A histidine, the second of an adjacent pair on one helix, marked this site on a poxvirus ankyrin repeat protein. The binder was an antibody Fv, numbered here sequentially along each chain.

Target: MTRIKNKCDNEIFRLNAIKLNDGYTADIFLYCRDTDLLARFVNNKNMLDIHKRFNIYRSSIEKSIDIGRERMRVLDAAMKSIDDIDFFRYLPHHVKYFILSNLDNDKLEKISK

Starting Fv: VH: EVQLVESGGGLVQPGKSLKLSCEASGFTFSSYHMHWVRQAPGRGLESVAYISRKGKLTKYADAVKGRFTVSRDNAKNLLFLQMNILKSEDTAMYYCARGTYGYDYWGQGTMVTVSS VL: DIQMTQSPSSLPASLGDRVTINCQASQDIKFFLNWYQQKPGKAPKLLIYYADALADGVPSRFSGSGSGRDSSFTISSLESEDIGSYYCQQSYDYPFTFGPGTKLEIK

Predicted structure:
Amino acid sequence: MTRIKNKCDNEIFRLNAIKLNDGYTADIFLYCRDTDLLARFVNNKNMLDIHKRFNIYRSSIEKSIDIGRERMRVLDAAMKSIDDIDFFRYLPHHVKYFILSNLDNDKLEKISK
Amino acid sequence: EVQLVESGGGLVQPGKSLKLSCEASGFTFSSYHMHWVRQAPGRGLESVAYISRKGKLTKYADAVKGRFTVSRDNAKNLLFLQMNILKSEDTAMYYCARGTYGYDYWGQGTMVTVSS
Amino acid sequence: DIQMTQSPSSLPASLGDRVTINCQASQDIKFFLNWYQQKPGKAPKLLIYYADALADGVPSRFSGSGSGRDSSFTISSLESEDIGSYYCQQSYDYPFTFGPGTKLEIK
């Protein structure tokens, strides 16, 4: 029990030591439920092959990476579609991004049709 | 593999017109918005024109508004740039580019030289 | 239009050096910033998008950081194939303007 707890704590410590930017570390891929935040950082340099450096949390990190990638894919597809929709087409690019980020993946996929 | 191939460049006199084409392959062209980007010799990059997936929205740099028209033919996988009333400052390599968050694939460019 | 500046305009460096290029926007652009590499005689290549995301197939020695008005691009250990010009670009609002470029030369 103590040996397993120490290995878990070590992996969490190593995740916290991996900076993504000034405000975030890679531990968001273990705890964070904000799929937009996961999508924001899934292609960060320090996320490259990161799951391979972990054993205990490998599958959890892989799942969060997959969630972030899927969110990124559906956001990108919706961003490509939105400029052909009368209501949204004249908004600045960053405004469209933040509006779309408030929608779940199902709604984003409907917009992308 | 994604490919973008520009054509239609050449030497033209000021005040004349030229139409550039970009042929796309290796991806679903109608699913992407497209860009024209230019680079004057020895100079930096300039975004020139934007067109949405279905062509309902176009945008232009101020320097070319009213003179250039971007269009697309999704059935033929073609992007166009009609350049009217050409000026010497329009002399540049013209690239077509794909992407939403950035220009992720570029053609090799076609050179337009506007000179007397 | 959003004005972009870069520093330095020219950067001589040695193989293995850590190289940093800075980019400034005329207004807050949040994370909507890209970095491109252009080798002589070639089309530009996207390296970094959304300030710090690696584009597909880009080596991990390349990285970006920053938000707001100030961003930076870093090569952790310079390699001979990294010679060329580097451009930042804001993707905050159209026209998506570029910085003037930084010419990277290897001594």

That histidine was the target's H94. VL covered it and the neighboring H93, Y97 and F98, and also reached the stretch from R40 to K45. VH met the target's K80, D83, D84 and R89, mainly through CDR-H2. Every structure and outcome here was computed, and no affinity was measured. Each round was compared with the reference, the best design up to that point.

## Round 1: VL 92

VL Y92->K replaced a CDR-L3 tyrosine that lay against the target's H94 and hydrogen-bonded to it through both backbone and side chain. The variant scored far below the reference. The model could not place it reliably, perhaps because a flexible cation suited this histidine-rich patch poorly.

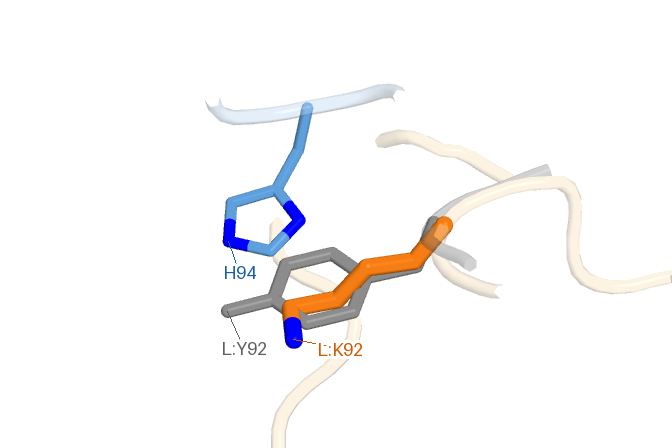
VL Y92->K overlaid on the earlier pose near H94, with the old side chain gray, the new one orange and the target blue. Only one of the repeated predictions is pictured each time, with dashes for its possible hydrogen bonds; a bond that most other predictions lack is treated as absent in the text.

## Round 2: VH 100 and VL 50

VH T100->N/VL Y50->D altered a CDR-H3 threonine that grazed the target's D76 and K80, and a CDR-L2 tyrosine that rested on Y97 and made a backbone hydrogen bond with R40. By the model, binding became far less likely. No dependable pose emerged. Trading an aromatic contact for a charge may have hurt, but the substitutions were not separated.

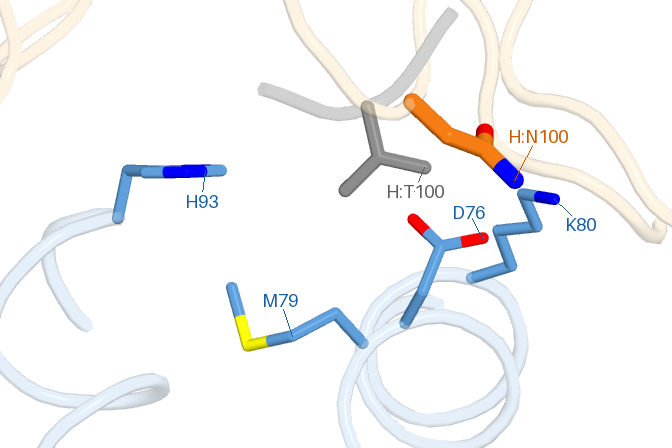
VH T100->N overlaid on the earlier pose, with the target's D76, M79, K80 and H93.

## Round 3: VL 96

VL F96->W enlarged the CDR-L3 ring that sat against the target's H93. It scored far below the reference. The complex was left uncertain, suggesting too little room for an indole.

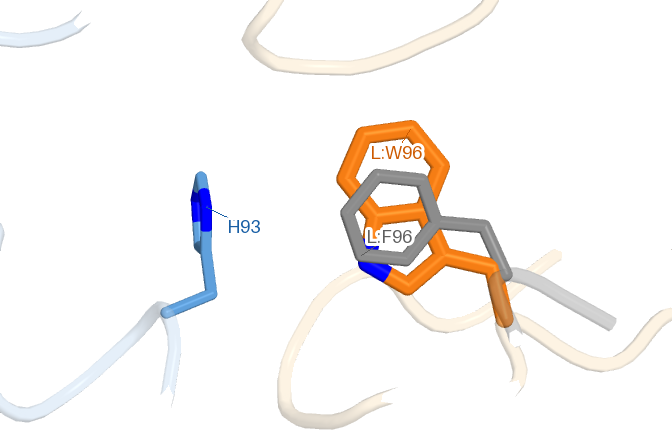
VL F96->W beside the target's H93.

## Round 4: VH 56 and VL 92

VH K56->R/VL Y92->S changed the tyrosine on the target's H94 and a CDR-H2 lysine that lay on D84, its backbone hydrogen-bonded to D84 and R89. The pair scored above the reference and was carried forward.

R56 kept the lysine's contacts and added a hydrogen bond to the D84 backbone. S92 gave up the ring's packing but preserved the bonds to H94 and gained a backbone bond with H93. Elsewhere, VL D52 bonded to N44, while VH L57 left Y90 and VL K30 left F98. Richer hydrogen bonding may explain the gain, though neither substitution could be credited alone.

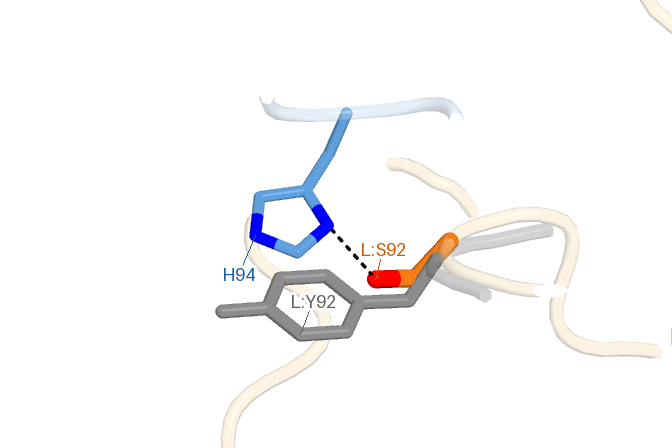
VL Y92->S beside the target's H94.

## Round 5: VH 57

VH L57->P put proline in place of a CDR-H2 leucine touching the target's D83 and R89. The model judged this far less likely to bind. It found no convincing pose, plausibly because proline restricted a loop that bonded to the target through its backbone.

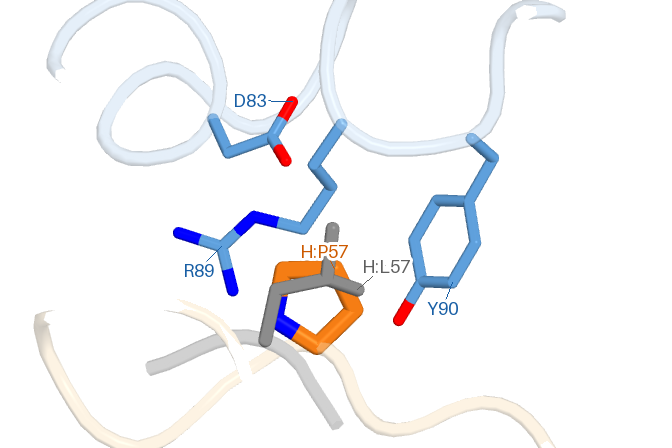
VH L57->P with the target's D83, R89 and Y90.

## Round 6: VL 52

VL D52->S removed a CDR-L2 aspartate that formed a salt bridge with the target's R40 and a hydrogen bond with N44. The variant scored above the reference and replaced it.

Serine kept the N44 bond and settled against N21. The VL framework gained hydrogen bonds from G66 to N21 and from S67 to D22, while VL Y50 lost its bond to R40. A small neutral residue probably let this target loop approach, which seemed to outweigh the salt bridge.

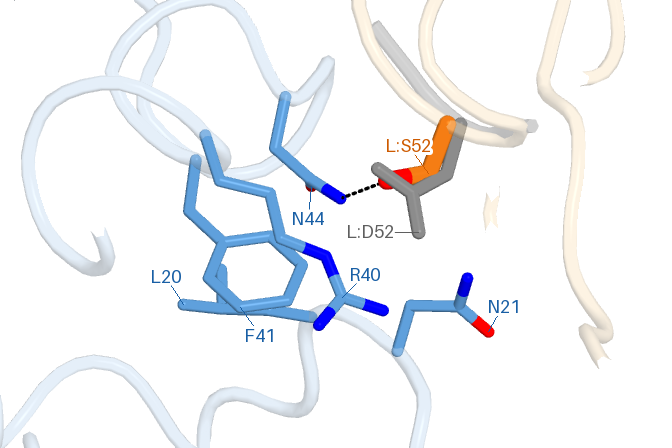
VL D52->S among the target's L20, N21, R40, F41 and N44.

## Round 7: VL 49 and 54

VL Y49->W/L54->F enlarged a framework tyrosine hydrogen-bonded to the target's N43, and a CDR-L2 leucine that touched K45 and paired backbones with N43. The result scored about level with the reference and was not kept.

W49 traded the hydrogen bond for packing on N43 and M72, and VH Y101 lost touch with M72. F54 reproduced the leucine's contacts. The extra bulk apparently just redistributed the packing.

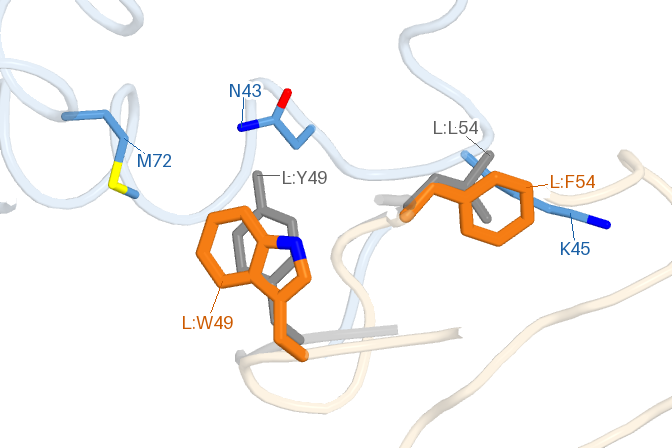
VL Y49->W/L54->F with the target's N43, K45 and M72.

## Round 8: VH 57

VH L57->S shortened the leucine lying against the target's D83 and R89. Binding was more likely by the model, and this design became the reference.

Serine touched both residues still. VH Y50 now packed against D83, and the backbone bond from VH R56 to R89 was regained, although VH K59 came near the like-charged K96. A small polar residue probably suited these charged neighbors better than leucine, without proline's constraint.

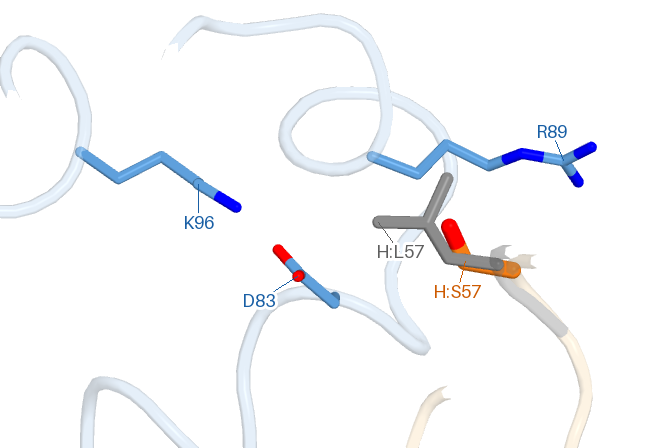
VH L57->S with the target's D83, R89 and K96.

## Round 9: VH 56

VH R56->Y exchanged the arginine that lay on the target's D84 and made backbone hydrogen bonds with D84 and R89. It scored far below the reference.

Tyrosine touched both residues but bonded to neither. VH K59 lost a bond to the R89 backbone, and VH Y101 and VL F31 parted from M72 and F98, respectively. Since lysine and arginine had both supported the backbone bonds, a flexible cation seemed to suit this acidic spot.

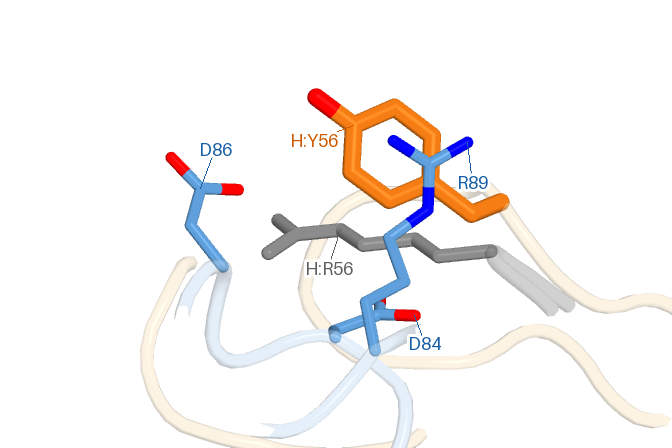
VH R56->Y with the target's D84, D86 and R89.

## Round 10: VL 53 and 92

VL A53->S/S92->Y altered a CDR-L2 alanine against the target's N43 and restored tyrosine where serine bonded to H93 and H94. The model rated the pair far less likely to bind.

S53 had no lasting contact, and Y92 lay against R14 instead of the histidines. VH Y32 also left K80, and VL F31 left F98. Tyrosine had reached H94 in the starting design, so its size alone could not explain this, and the blame remained unassigned.

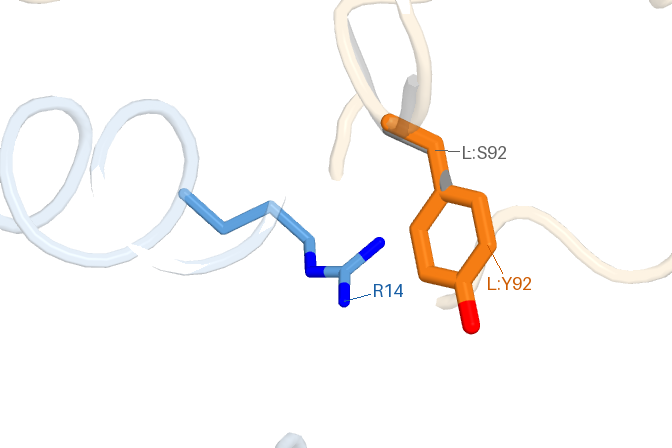
VL S92->Y near the target's R14, with the old binder overlaid on the new pose.

## Round 11: VH 54

VH K54->S shortened a CDR-H2 lysine that rested on the target's D84 and hydrogen-bonded to it through the backbone. The variant scored far below the reference, with no trustworthy pose. Serine could in principle make the same backbone bond, so the lysine's length or charge probably mattered.

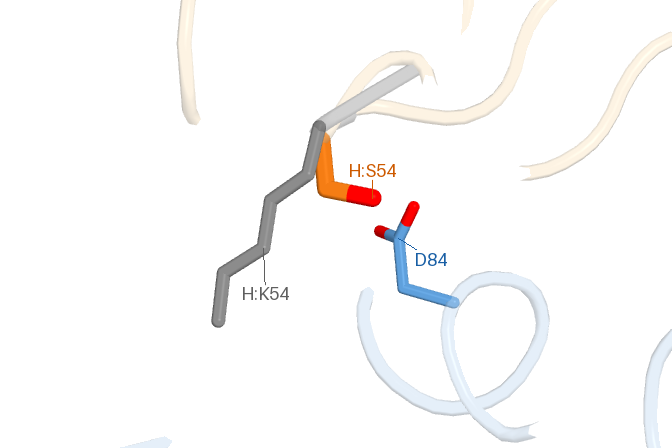
VH K54->S overlaid on the earlier pose beside the target's D84.

## Round 12: VL 31

VL F31->Y added a hydroxyl to the CDR-L1 ring nestled among the target's R40, Y97 and F98. Predicted binding became far less likely. The model settled on no clear arrangement, possibly because the hydroxyl was crowded or buried without a partner.

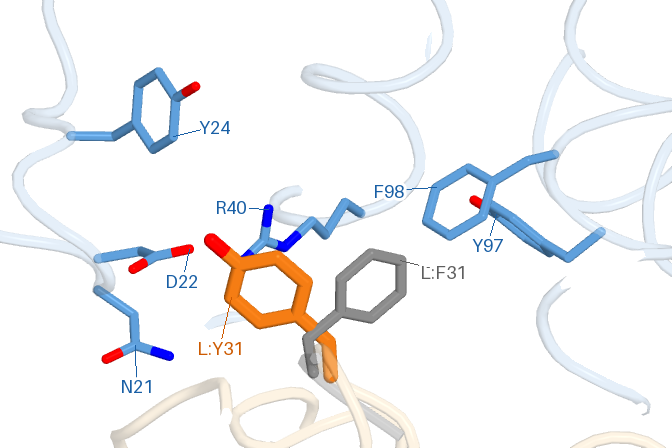
VL F31->Y overlaid on the earlier pose, with the target's N21, D22, Y24, R40, Y97 and F98.

## Round 13: VH 52

VH S52->M lengthened a CDR-H2 serine that touched the target's D83 and hydrogen-bonded to D84. This scored far below the reference.

The pose shifted, leaving methionine without a stable partner. VH Y50 lost its hold on D83, and VH K54 its bond to D84. The long side chain probably could not fit beside the aspartates.

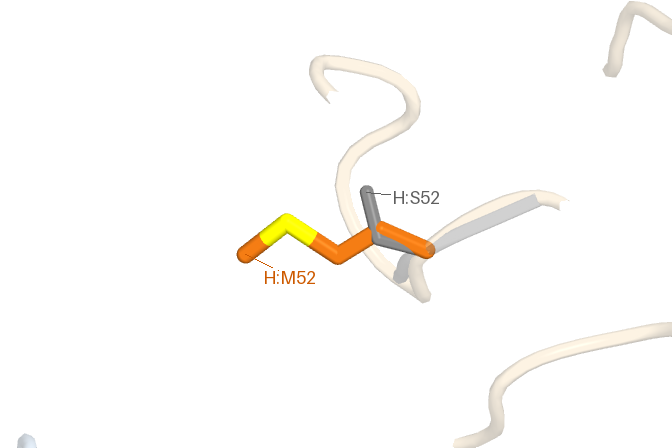
VH S52->M with the old binder overlaid on the new pose and no target residue near enough to draw.

## Round 14: VL 92

VL S92->Q extended the serine bonded to the target's H93 and H94. By the model, the variant was far less likely to bind, and its placement was unresolved. Glutamine shares lysine's length and flexibility, which hinted that such chains fit poorly here even without a charge.

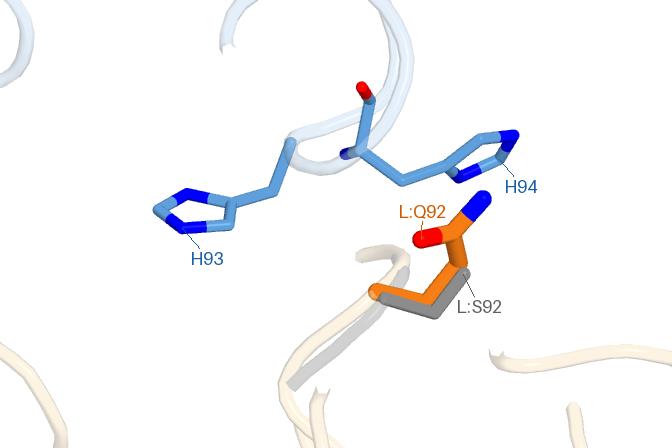
VL S92->Q overlaid on the earlier pose beside the target's H93 and H94.

## Round 15: VH 52

VH S52->I put a branched hydrocarbon in place of the serine contacting the target's D83 and D84. It scored about the same as the reference, which stayed.

Isoleucine packed against D83 and R89. The D84 bonds from VH 52 and from the K54 and R56 backbones disappeared, but VH H33 bonded to D83 and VH R53 formed a salt bridge with D84. Being shorter than methionine, isoleucine may have left room for this compensation.

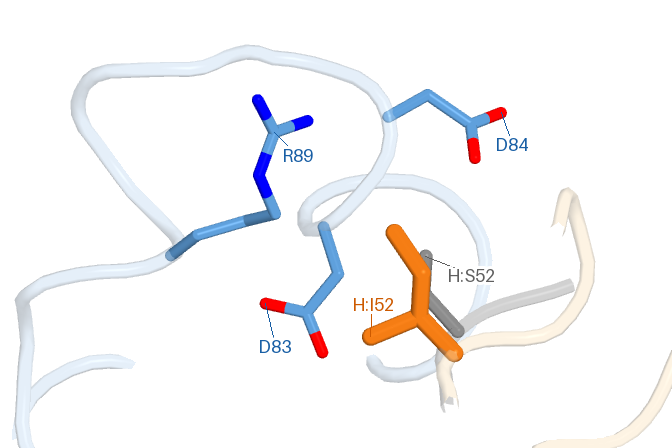
VH S52->I with the target's D83, D84 and R89.

## Round 16: VL 91

VL S91->D introduced a charge at a CDR-L3 serine that only brushed the target's H93. The design scored far below the reference and had no reliable pose. So faint a contact did not explain the drop, though a carboxylate might have disturbed the loop.

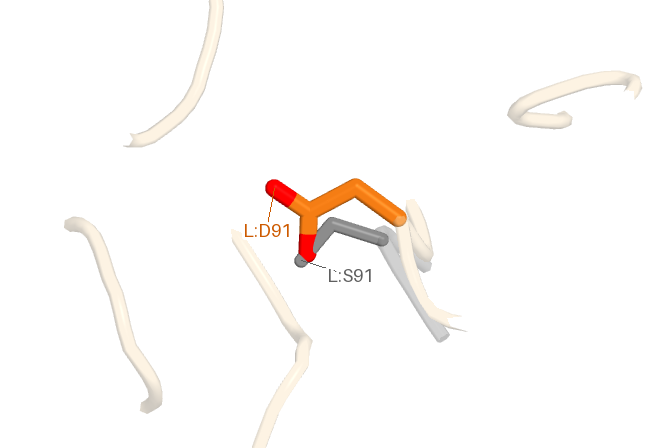
VL S91->D overlaid on the earlier pose, with no target residue near enough to draw.

## Round 17: VL 93

VL D93->M replaced a CDR-L3 aspartate lying against the target's P92. The predicted likelihood of binding hardly moved, and the substitution was dropped. Methionine made the same contact, suggesting that it did not depend on charge.

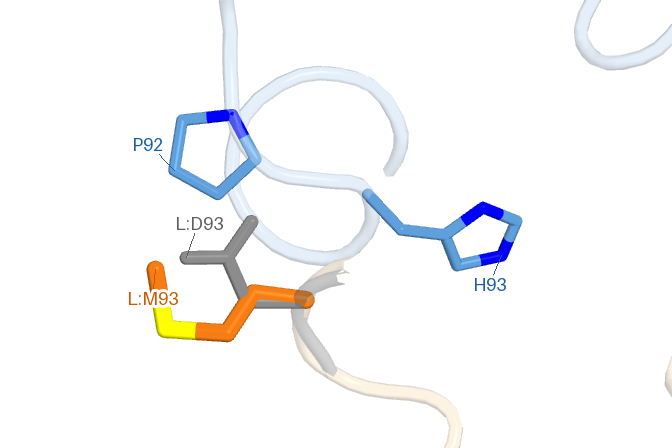
VL D93->M with the target's P92 and H93.

## Round 18: VH 101

VH Y101->Q removed a CDR-H3 ring that rested on the target's M72 and D76 and hydrogen-bonded to the M72 backbone. The variant scored on a par with the reference and was not adopted. Glutamine only skimmed both residues, and VL Y50 left Y97, so these contacts apparently contributed little.

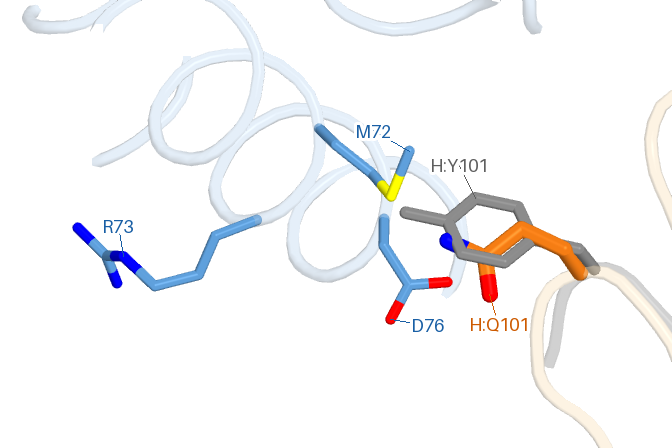
VH Y101->Q with the target's M72, R73 and D76.

## The final design

The best design came from round 8 and carried VH K56->R/L57->S and VL D52->S/Y92->S. It scored far above the start, with a confidently modelled interface.

Final Fv: VH: EVQLVESGGGLVQPGKSLKLSCEASGFTFSSYHMHWVRQAPGRGLESVAYISRKGRSTKYADAVKGRFTVSRDNAKNLLFLQMNILKSEDTAMYYCARGTYGYDYWGQGTMVTVSS VL: DIQMTQSPSSLPASLGDRVTINCQASQDIKFFLNWYQQKPGKAPKLLIYYASALADGVPSRFSGSGSGRDSSFTISSLESEDIGSYYCQQSSDYPFTFGPGTKLEIK

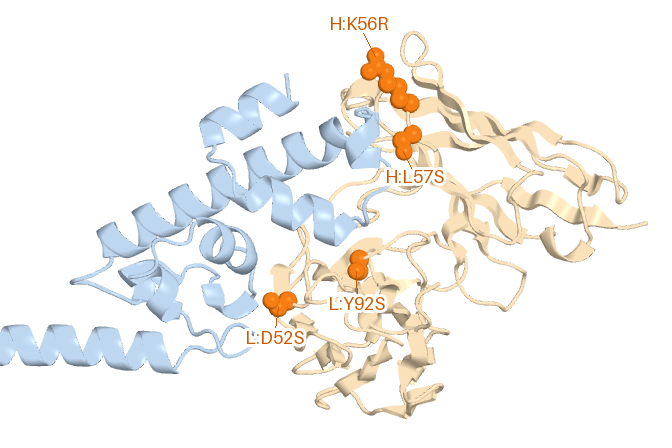
The final complex, with the target pale blue, the binder pale orange and side chains that differ from the start as orange spheres.

## What the target favored

At the target's D83, D84 and R89, the predictions favored a hydrogen-bonding CDR-H2 with long cations at VH 54 and 56 and a small polar residue at VH 57. Serine suited VH 52, and isoleucine was tolerated. They disfavored methionine at VH 52, serine at 54, tyrosine at 56 and proline at 57.

Around the target's H93, H94, Y97 and F98, they favored phenylalanine at VL 31 and 96, where even a related aromatic fared badly. Serine was preferred to aspartate at VL 91 and to glutamine at VL 92, where lysine also did poorly.

Near the target's N21 and N44, a small neutral residue at VL 52 was preferred to the aspartate that bridged to R40. VL 49 and 54, changed together, tolerated more bulk, and VL 93 and VH 101 accepted different chemistry, all without predicted gain. Overall, the predictions favored small polar residues at VH 57 and VL 52 and 92, with the CDR-H2 cations and VL phenylalanines left in place.